Engineer: The target is a 100-residue WXG family protein from Nocardioides: MSNSMQGMDTDQGREVGQNMGSQAGQVAGMVSSISAMIQGLKWTGSDRETFESDWSGSFAPQANNASQTLEEQGRTLVWHADRQDAASS

The starting binder is a nanobody, numbered sequentially along its chain: EVQLVESGGGLVQPGGSLRLSCVGSGRTDSIAAMGWYRQAPGQEPEFLARIITVGIAAYADSVKGRFTISRDLAKSTVYLQMDYLKPEDTAVYYCNALGPVGFFNAWGQGTQVTVSS

Backbone model:
Amino acid sequence: MSNSMQGMDTDQGREVGQNMGSQAGQVAGMVSSISAMIQGLKWTGSDRETFESDWSGSFAPQANNASQTLEEQGRTLVWHADRQDAASS
Amino acid sequence: EVQLVESGGGLVQPGGSLRLSCVGSGRTDSIAAMGWYRQAPGQEPEFLARIITVGIAAYADSVKGRFTISRDLAKSTVYLQMDYLKPEDTAVYYCNALGPVGFFNAWGQGTQVTVSS
């Protein structure tokens, strides 16, 4: 290793991780809010059944998975920042 | 501010089952998701499962089919049903929470799960 780069700016890393968590939480909240509104929508018939099936069977789970990935990455970044701080104290 | 308390850990034989509980208190109205991680000594926490307010769950591939997350929204409680446990499931299990402003810094104290014959 020929350059003096050493580790992470842990305040910055923690901030980025927290922002990733914020975005993940907002997506999770939006999925839940929209799902609740769809569940309460007064609508009957086969078109409603198809729409609800597509929402609950495809879109909402996919959005939830993306939110989970953001959450995991944010927590991992915070964990690395915390570990570096503990090692450097 | 959200406080989380895990319970239900213990010693179990391989192939056994345990059900973990996590009770949230404080500003629980801002929780968008609750979930479970586990951590063995010296390792990075491992995601297991989470459930959002509407009830949609996500699972790590390592536990799909064996672990089930559920919730009781009225009690701000999440459960992790763990079936067919293996020695490699031995770890401290942590509940966590996530809101629109990010992490609530609400790792619980953890509950030890030990799977050995």
């Amino acid at each position: 290793m020929s350059n003096s780069m050493q580790g992470m700016d842990t305040d910055q890393g923690r901030e980025v991780g927290q922002n990733m968590g914020s975005q993940a939480g907002q997506v999770a909240g939006m999925v839940s809010s929209i799902s609740a509104m769809i569940q309460g929508l007064k609508w009957t018939g086969s078109d409603r059944e198809t729409f609800e099936s597509d929402w609950s069977g495809s879109f909402a789970p996919q959005a939830n998975n993306a939110s989970q990935t953001l959450e995991e990455q944010g927590r991992t970044l915070v964990w690395h920042a915390d570990r570096q701080d503990a090692a450097s104290s | 501010e959200v406080q989380l308390v895990e319970s239900g850990g213990g010693l179990v034989q391989p192939g056994g089952s345990l059900r973990l509980s996590c009770v949230g208190s404080g500003r629980t109205d801002s929780i968008a998701a609750m979930g479970w991680y586990r951590q063995a000594p010296g390792q990075e926490p491992e995601f297991l499962a989470r459930i959002i307010t509407v009830g949609i769950a996500a699972y790590a591939d390592s536990v799909k089919g064996r672990f089930t997350i559920s919730r009781d929204l009225a009690k701000s409680t999440v459960y992790l049903q763990m079936d067919y446990l293996k020695p490699e499931d031995t770890a401290v299990y942590y509940c966590n929470a996530l809101g629109p402003v990010g992490f609530f810094n609400a790792w619980g104290q953890g509950t030890q799960v030990t799977v050995s014959s």

How does it sit?

Analyst: Every structure and outcome here is a model's prediction, plausible but unmeasured. The nanobody lies across a helical face. Its CDR2 meets target V31, S32, S35 and the stretch from A60 to E71. CDR1 touches target G25, while CDR3 covers the target's Q18 to G25 and reaches R75. The framework rests against target Q68, E72, R75 and W79. This is our first working design.

Engineer: The first variant combines A58H, L98W and F103Q. Binder A58 grazes target N64 and N65, L98 lies against G21, A24, G25 and E71, and F103 against Q18, G21, G74 and R75. Would it bind weaker or stronger?

Analyst: Much weaker, the model predicts, and it cannot place the variant reliably. Target glycines and alanine leave exposed helix surface that suits close nonpolar contact. Tryptophan may fit poorly there and glutamine loses the ring, but the three effects can't be separated.

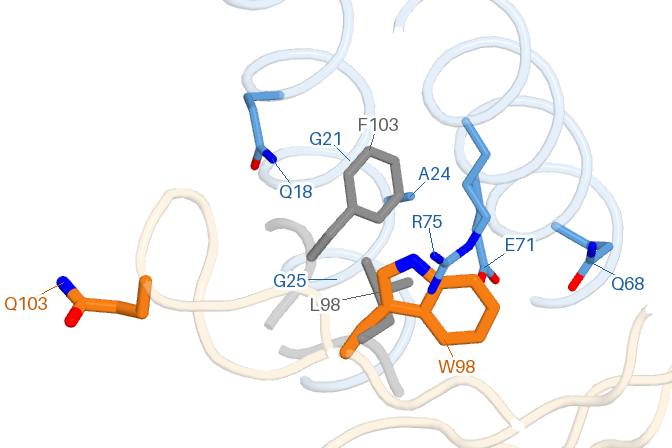
L98W and F103Q overlaid on the earlier pose near target G21, G25 and R75, with old side chains gray, new ones orange and target residues blue. In every panel, a dashed line is a polar contact in that particular model; some don't hold up in repeat predictions, and the text doesn't count them.

Engineer: Next are R50S and L98N. Binder R50 hydrogen-bonds to target N64, S67 and Q68 and forms a salt bridge with E71, which L98 also touches, along with the glycine patch. Does this bind better?

Analyst: No, the prediction is far worse, with no dependable pose. Serine lacks arginine's reach and charge, and asparagine puts a polar group where leucine was. Either could be responsible.

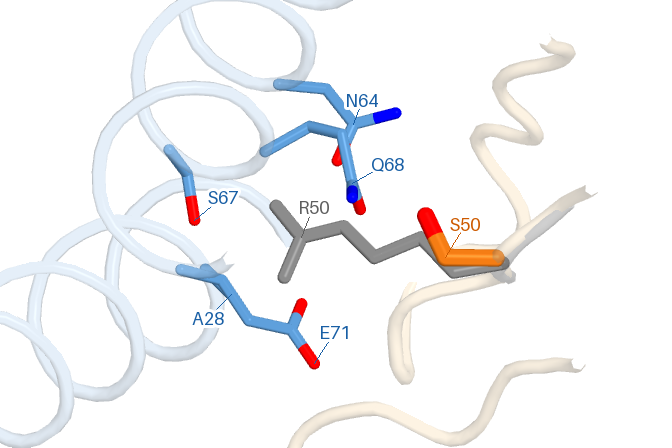
R50S overlaid on the earlier pose, near target N64, S67, Q68 and E71.

Engineer: What about I56W with A58P? Binder I56 rests on target A60 and N64, and A58 brushes N64 and N65. Does it bind less well?

Analyst: Yes, far less well in the model, which finds no convincing arrangement. Tryptophan may crowd the target helix, or proline may distort the CDR2 strand.

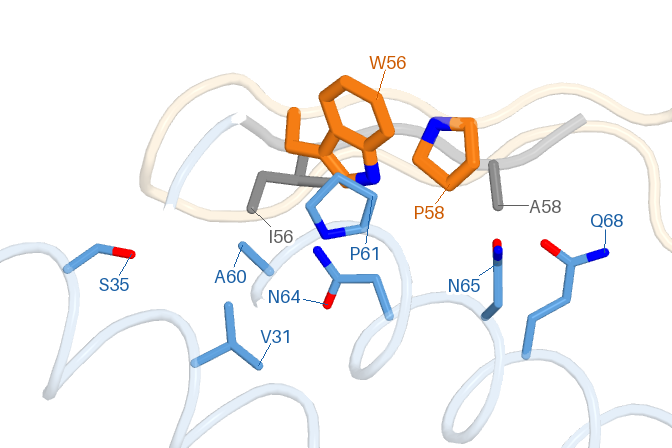
I56W and A58P beside target A60, P61, N64 and N65.

Engineer: Take T53V, A57G and L98A. Binder T53 bonds to target S32 through its backbone, A57 skims N64, and L98 covers G21, A24, G25 and E71. Do they improve binding?

Analyst: No, predicted binding is much worse, and the placement is uncertain. Alanine would leave much of leucine's patch uncovered, though the lost threonine hydroxyl or a more flexible CDR2 could also matter.

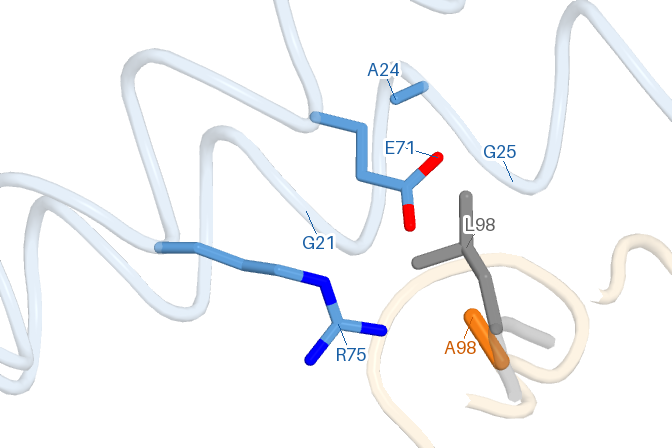
L98A overlaid on the earlier pose, near target G21, A24, G25 and E71.

Engineer: Now R50Y alone, replacing the arginine that links target N64, S67, Q68 and E71. Is it an upgrade?

Analyst: No, it's a large predicted downgrade, with no settled pose. As a single mutation, it shows that binder R50 matters. Tyrosine can hydrogen-bond, but it probably cannot replace a flexible, positive side chain that serves several polar partners and pairs with target E71.

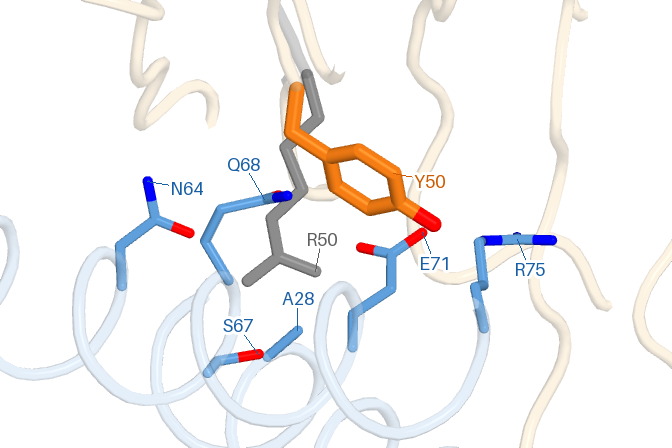
R50Y overlaid on the earlier pose, near target N64, S67, Q68 and E71.

Engineer: Consider A32Q and A58K. Binder A32 touches target G25, and A58 sits at the edge of N64 and N65. Weaker or stronger?

Analyst: Much weaker, most likely, and the model is unsure where it sits. Glutamine may find no polar partner over target G25, or lysine may fit badly beside the asparagines.

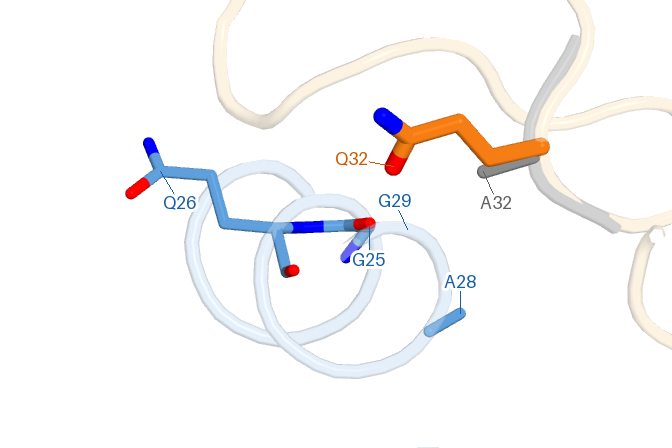
A32Q overlaid on the earlier pose, near target G25, A28 and G29.

Engineer: Does the binder do better with V54N and N105R? Its V54 contacts target S32 and S35, with a backbone hydrogen bond to S32, while N105 has no lasting contact.

Analyst: No, it is expected to do far worse, and no clear pose emerges. Asparagine gives up valine's nonpolar contact, and arginine adds bulk and charge to CDR3. Which matters more is unresolved.

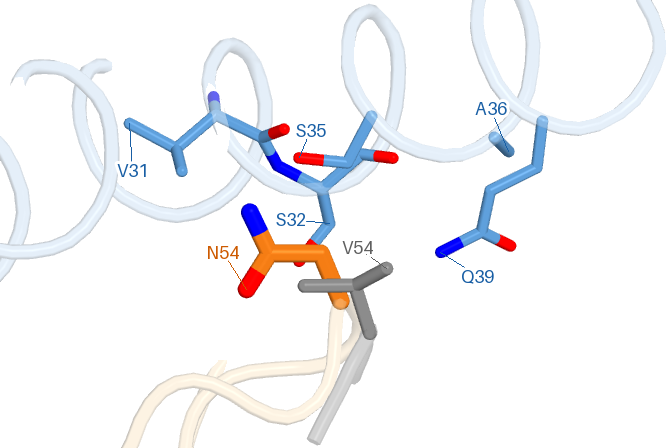
V54N overlaid on the earlier pose, near target V31, S32 and S35.

Engineer: Then I52L, G102S and F103Y. Binder I52 sits against target V31 and N64, G102 grazes Q18, G21 and S22, and F103 spans Q18, G21, G74 and R75. Does this variant bind less well?

Analyst: Yes, far less well by prediction. Binder L52 keeps its partners and adds target A28, and S102 only brushes S22. Binder Y103 touches target G21 and S22 but loses Q18, G74 and R75. Binder T53 and V54 lose their backbone bonds to target S32, though T53 gains a different hydrogen bond to it. The ring no longer bridging both helices is a plausible cause, but isn't isolated.

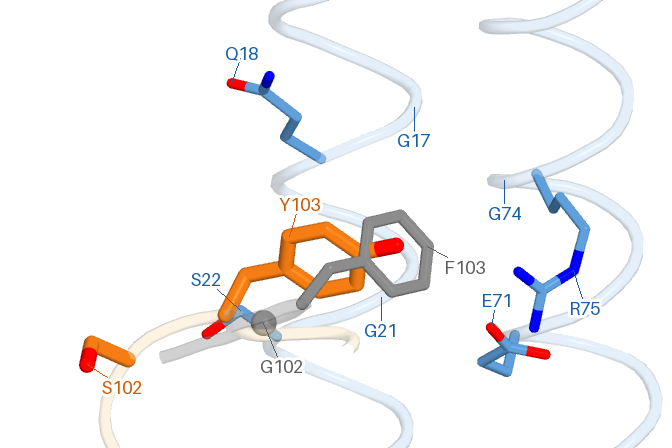
F103Y and G102S near target Q18, G21, S22, G74 and R75.

Engineer: Next come I52G and N96E. Binder I52 contacts target V31 and N64, and N96 hydrogen-bonds to R75. Do they improve binding?

Analyst: No, they make modelled binding much worse and leave the pose undetermined. Glutamate might seem a match for target R75, but it could also be repelled by nearby E71. Glycine, meanwhile, removes the side chain facing target V31.

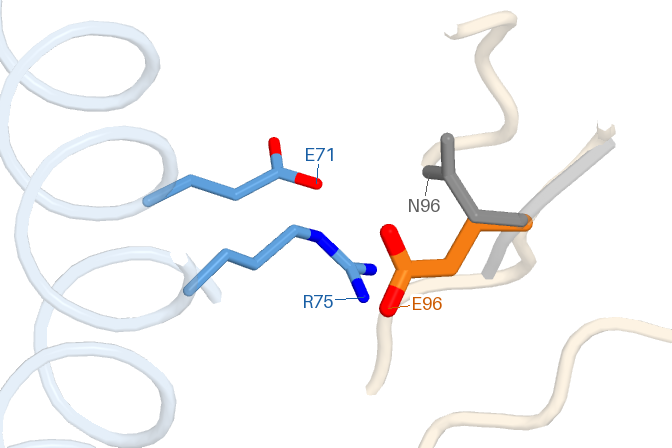
N96E overlaid on the earlier pose, near target E71 and R75.

Engineer: Is F104P an upgrade? Binder F104, in CDR3, makes no consistent contact with the target.

Analyst: Yes, it's a predicted upgrade, and it becomes the working design. The proline makes no steady contact either. Binder V101 gains contact with target Q26, while R50 loses its bond to the N64 backbone, N96 its close fit against R75, and F103 its contact with Q18. Those changes don't explain the gain. Proline may help by restricting the loop's shape.

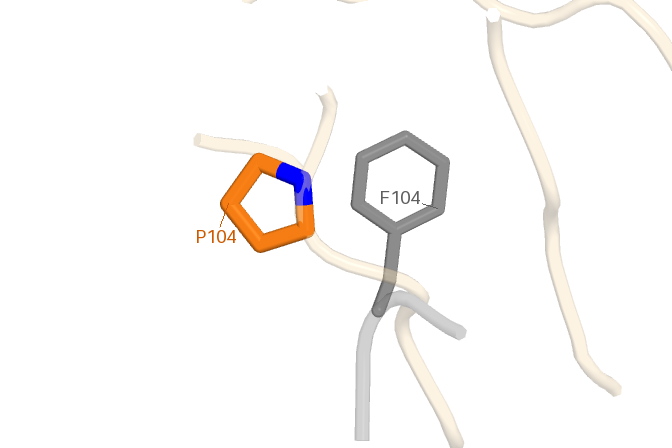
F104P, with no target residue close enough to be drawn.

Engineer: On that background, take I56M and A58S. Binder I56 now lies against target A60, P61 and N64, and A58 still skims N64 and N65. Weaker or stronger?

Analyst: Stronger, most likely, so both join the working design. Binder M56 keeps the same partners, S58 hydrogen-bonds to target Q68, and R50 regains its bond to the N64 backbone. A small hydroxyl seems to suit this polar edge, although methionine's flexibility may contribute too.

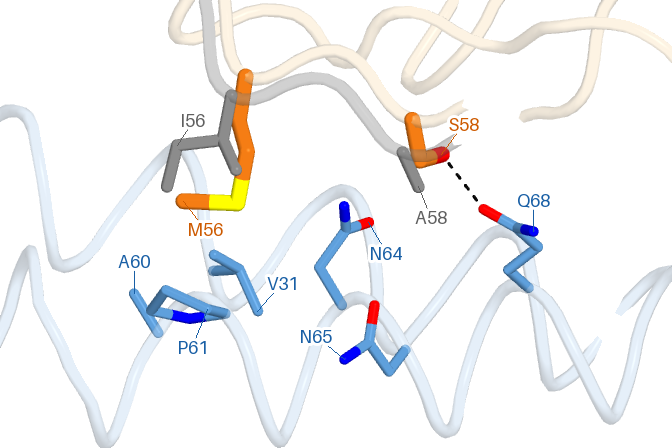
I56M and A58S near target A60, P61, N64 and Q68.

Engineer: What about I52P with V54I? Binder I52 meets target V31 and N64, and V54 meets S32 and S35, bonding to S32 through its backbone. Does this bind better?

Analyst: No, far worse in the prediction. Binder P52 has no stable contact, and I54 shifts to target S35 and A36. Binder R50 loses a hydrogen bond to target N64, T53 its backbone bond to S32, and M56 its contact with A60. A new bond from binder N105 to the target's G21 backbone doesn't compensate. Proline may be bending CDR2 out of position.

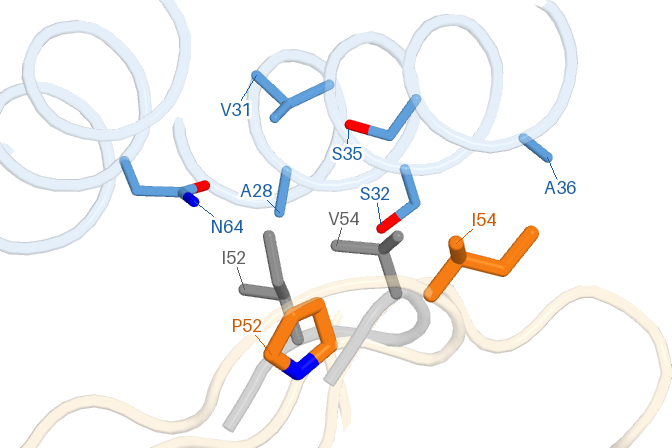
V54I and I52P near target V31, S32, S35, A36 and N64.

Engineer: Now I52M and L98Q. Binder I52 faces target V31 and N64, and L98 currently touches G25 and E71. Does the variant bind less well?

Analyst: Yes, much less well, as modelled, with no trustworthy placement. Methionine stays nonpolar but lacks isoleucine's branched shape, and glutamine brings polarity to the glycine patch. Either might hurt.

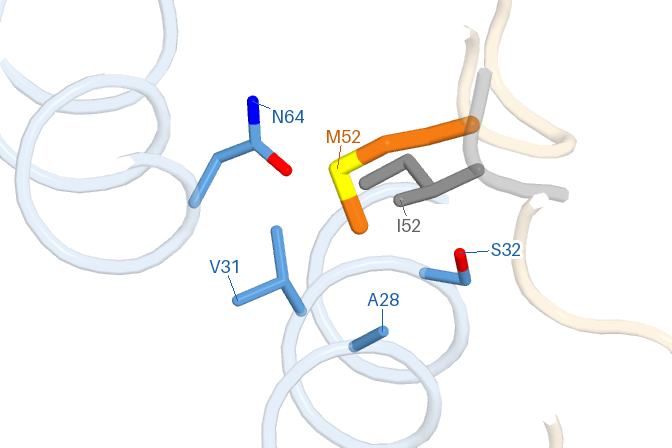
I52M near target A28, V31, S32 and N64.

Engineer: Do I52Y and N105M improve binding? Binder I52 is against target V31 and N64, and N105 now lightly touches Q18, G21 and S22.

Analyst: No, binding is predicted to fall sharply, and the model can't settle on a pose. A ring may not fit between the target's helices, and methionine gives up a polar group beside target Q18 and S22.

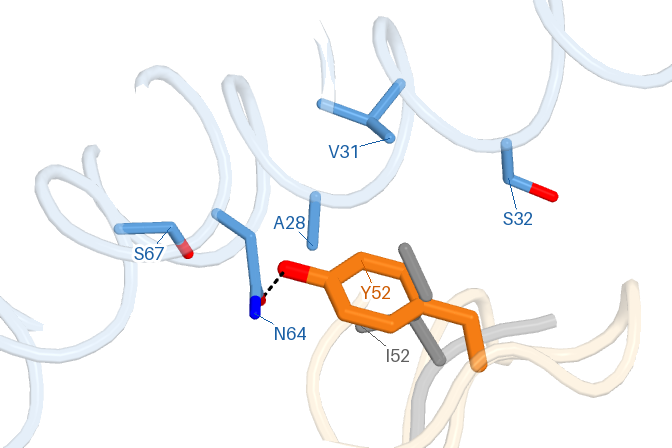
I52Y near target A28, V31, N64 and S67.

Engineer: Consider I52F, N96D and L98S. Binder I52 contacts target V31 and N64, N96 now hydrogen-bonds to E71, and L98 lies on G25 and E71. An upgrade?

Analyst: No, a steep predicted downgrade, without a reliable pose. Aspartate would put negative charge beside target E71, phenylalanine may crowd V31, and serine gives up nonpolar cover. The blame can't be divided.

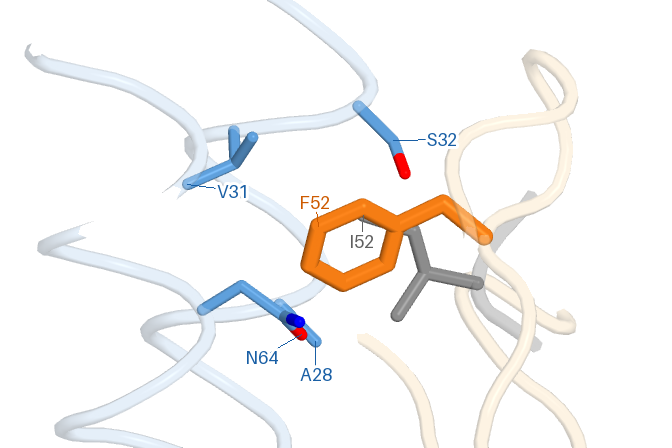
I52F near target A28, V31, S32 and N64.

Engineer: Take A32L, V54I and V101E. Binder A32 now touches target A28. Binder V54 contacts target S32 and S35, and V101 contacts Q26, with backbone bonds to S32 and Q26 respectively. Weaker or stronger?

Analyst: Stronger, most likely, and all three are kept. Binder L32 lies on target G25, I54 holds S32 and S35 without the backbone bond, and E101 only brushes Q18 and S22. Binder N96 gains a hydrogen bond to target R75, L98 regains G21, and T53 swaps its backbone bond to S32 for another hydrogen bond. Binder Y37 loses its close fit against target E71.

Larger nonpolar side chains may cover the helix better, though no mutation earns the credit alone. With V54I tolerated here, I52P looks the likelier culprit in their earlier pairing.

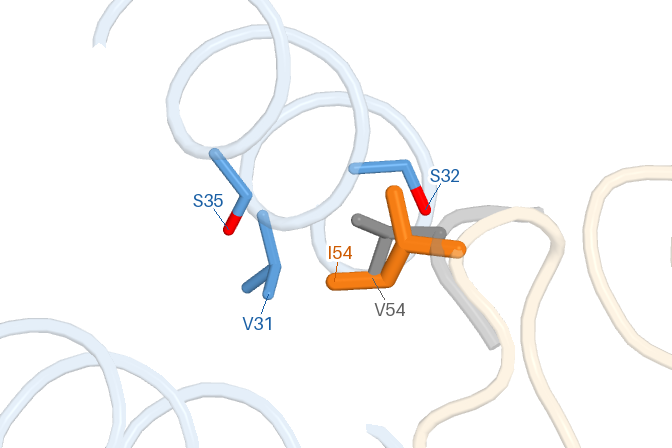
V54I near target V31, S32 and S35.

Engineer: Which design is best overall?

Analyst: This one, carrying A32L, V54I, I56M, A58S, V101E and F104P. It has a confidently modelled interface and is predicted to bind far better than the start: EVQLVESGGGLVQPGGSLRLSCVGSGRTDSILAMGWYRQAPGQEPEFLARIITIGMASYADSVKGRFTISRDLAKSTVYLQMDYLKPEDTAVYYCNALGPEGFPNAWGQGTQVTVSS

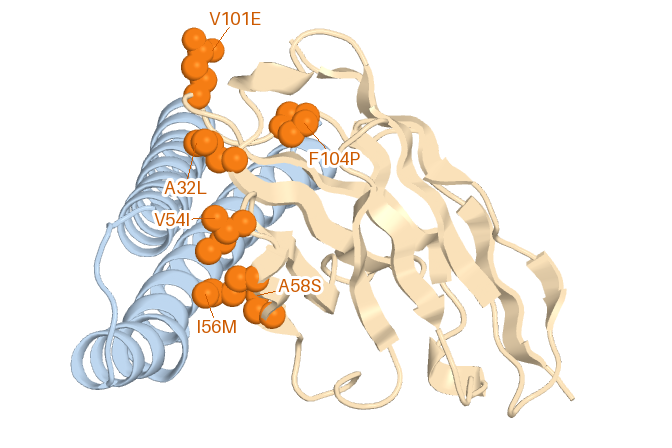
The final complex, target pale blue and binder pale orange, with side chains that differ from the start as orange spheres.

Engineer: So what does this target want from a binder?

Analyst: The predictions favor a polar center flanked by nonpolar contacts. Binder R50 supplies reach and positive charge for target N64, S67 and E71. Small, neutral hydrogen-bonding groups complete the network, with binder S58 at target Q68, N96 at E71 and R75, and T53 at S32.

Aliphatic binder L32 and L98 cover the target's glycine-rich helix, and F103 bridges G21 to G74 and R75. In CDR2, I52, I54 and M56 fit around target V31, S35 and P61. Framework Y37, F47 and W107 cover the target's Q68 to R75, with binder E44 and P45 at W79. Proline is favored at binder 104, apparently without direct contact.

The clearest thing to avoid is losing binder R50. The predictions also discourage replacing I52, L98 or F103, placing an acid at 96, or putting large side chains or proline at 58, though those warnings all come from combined mutations.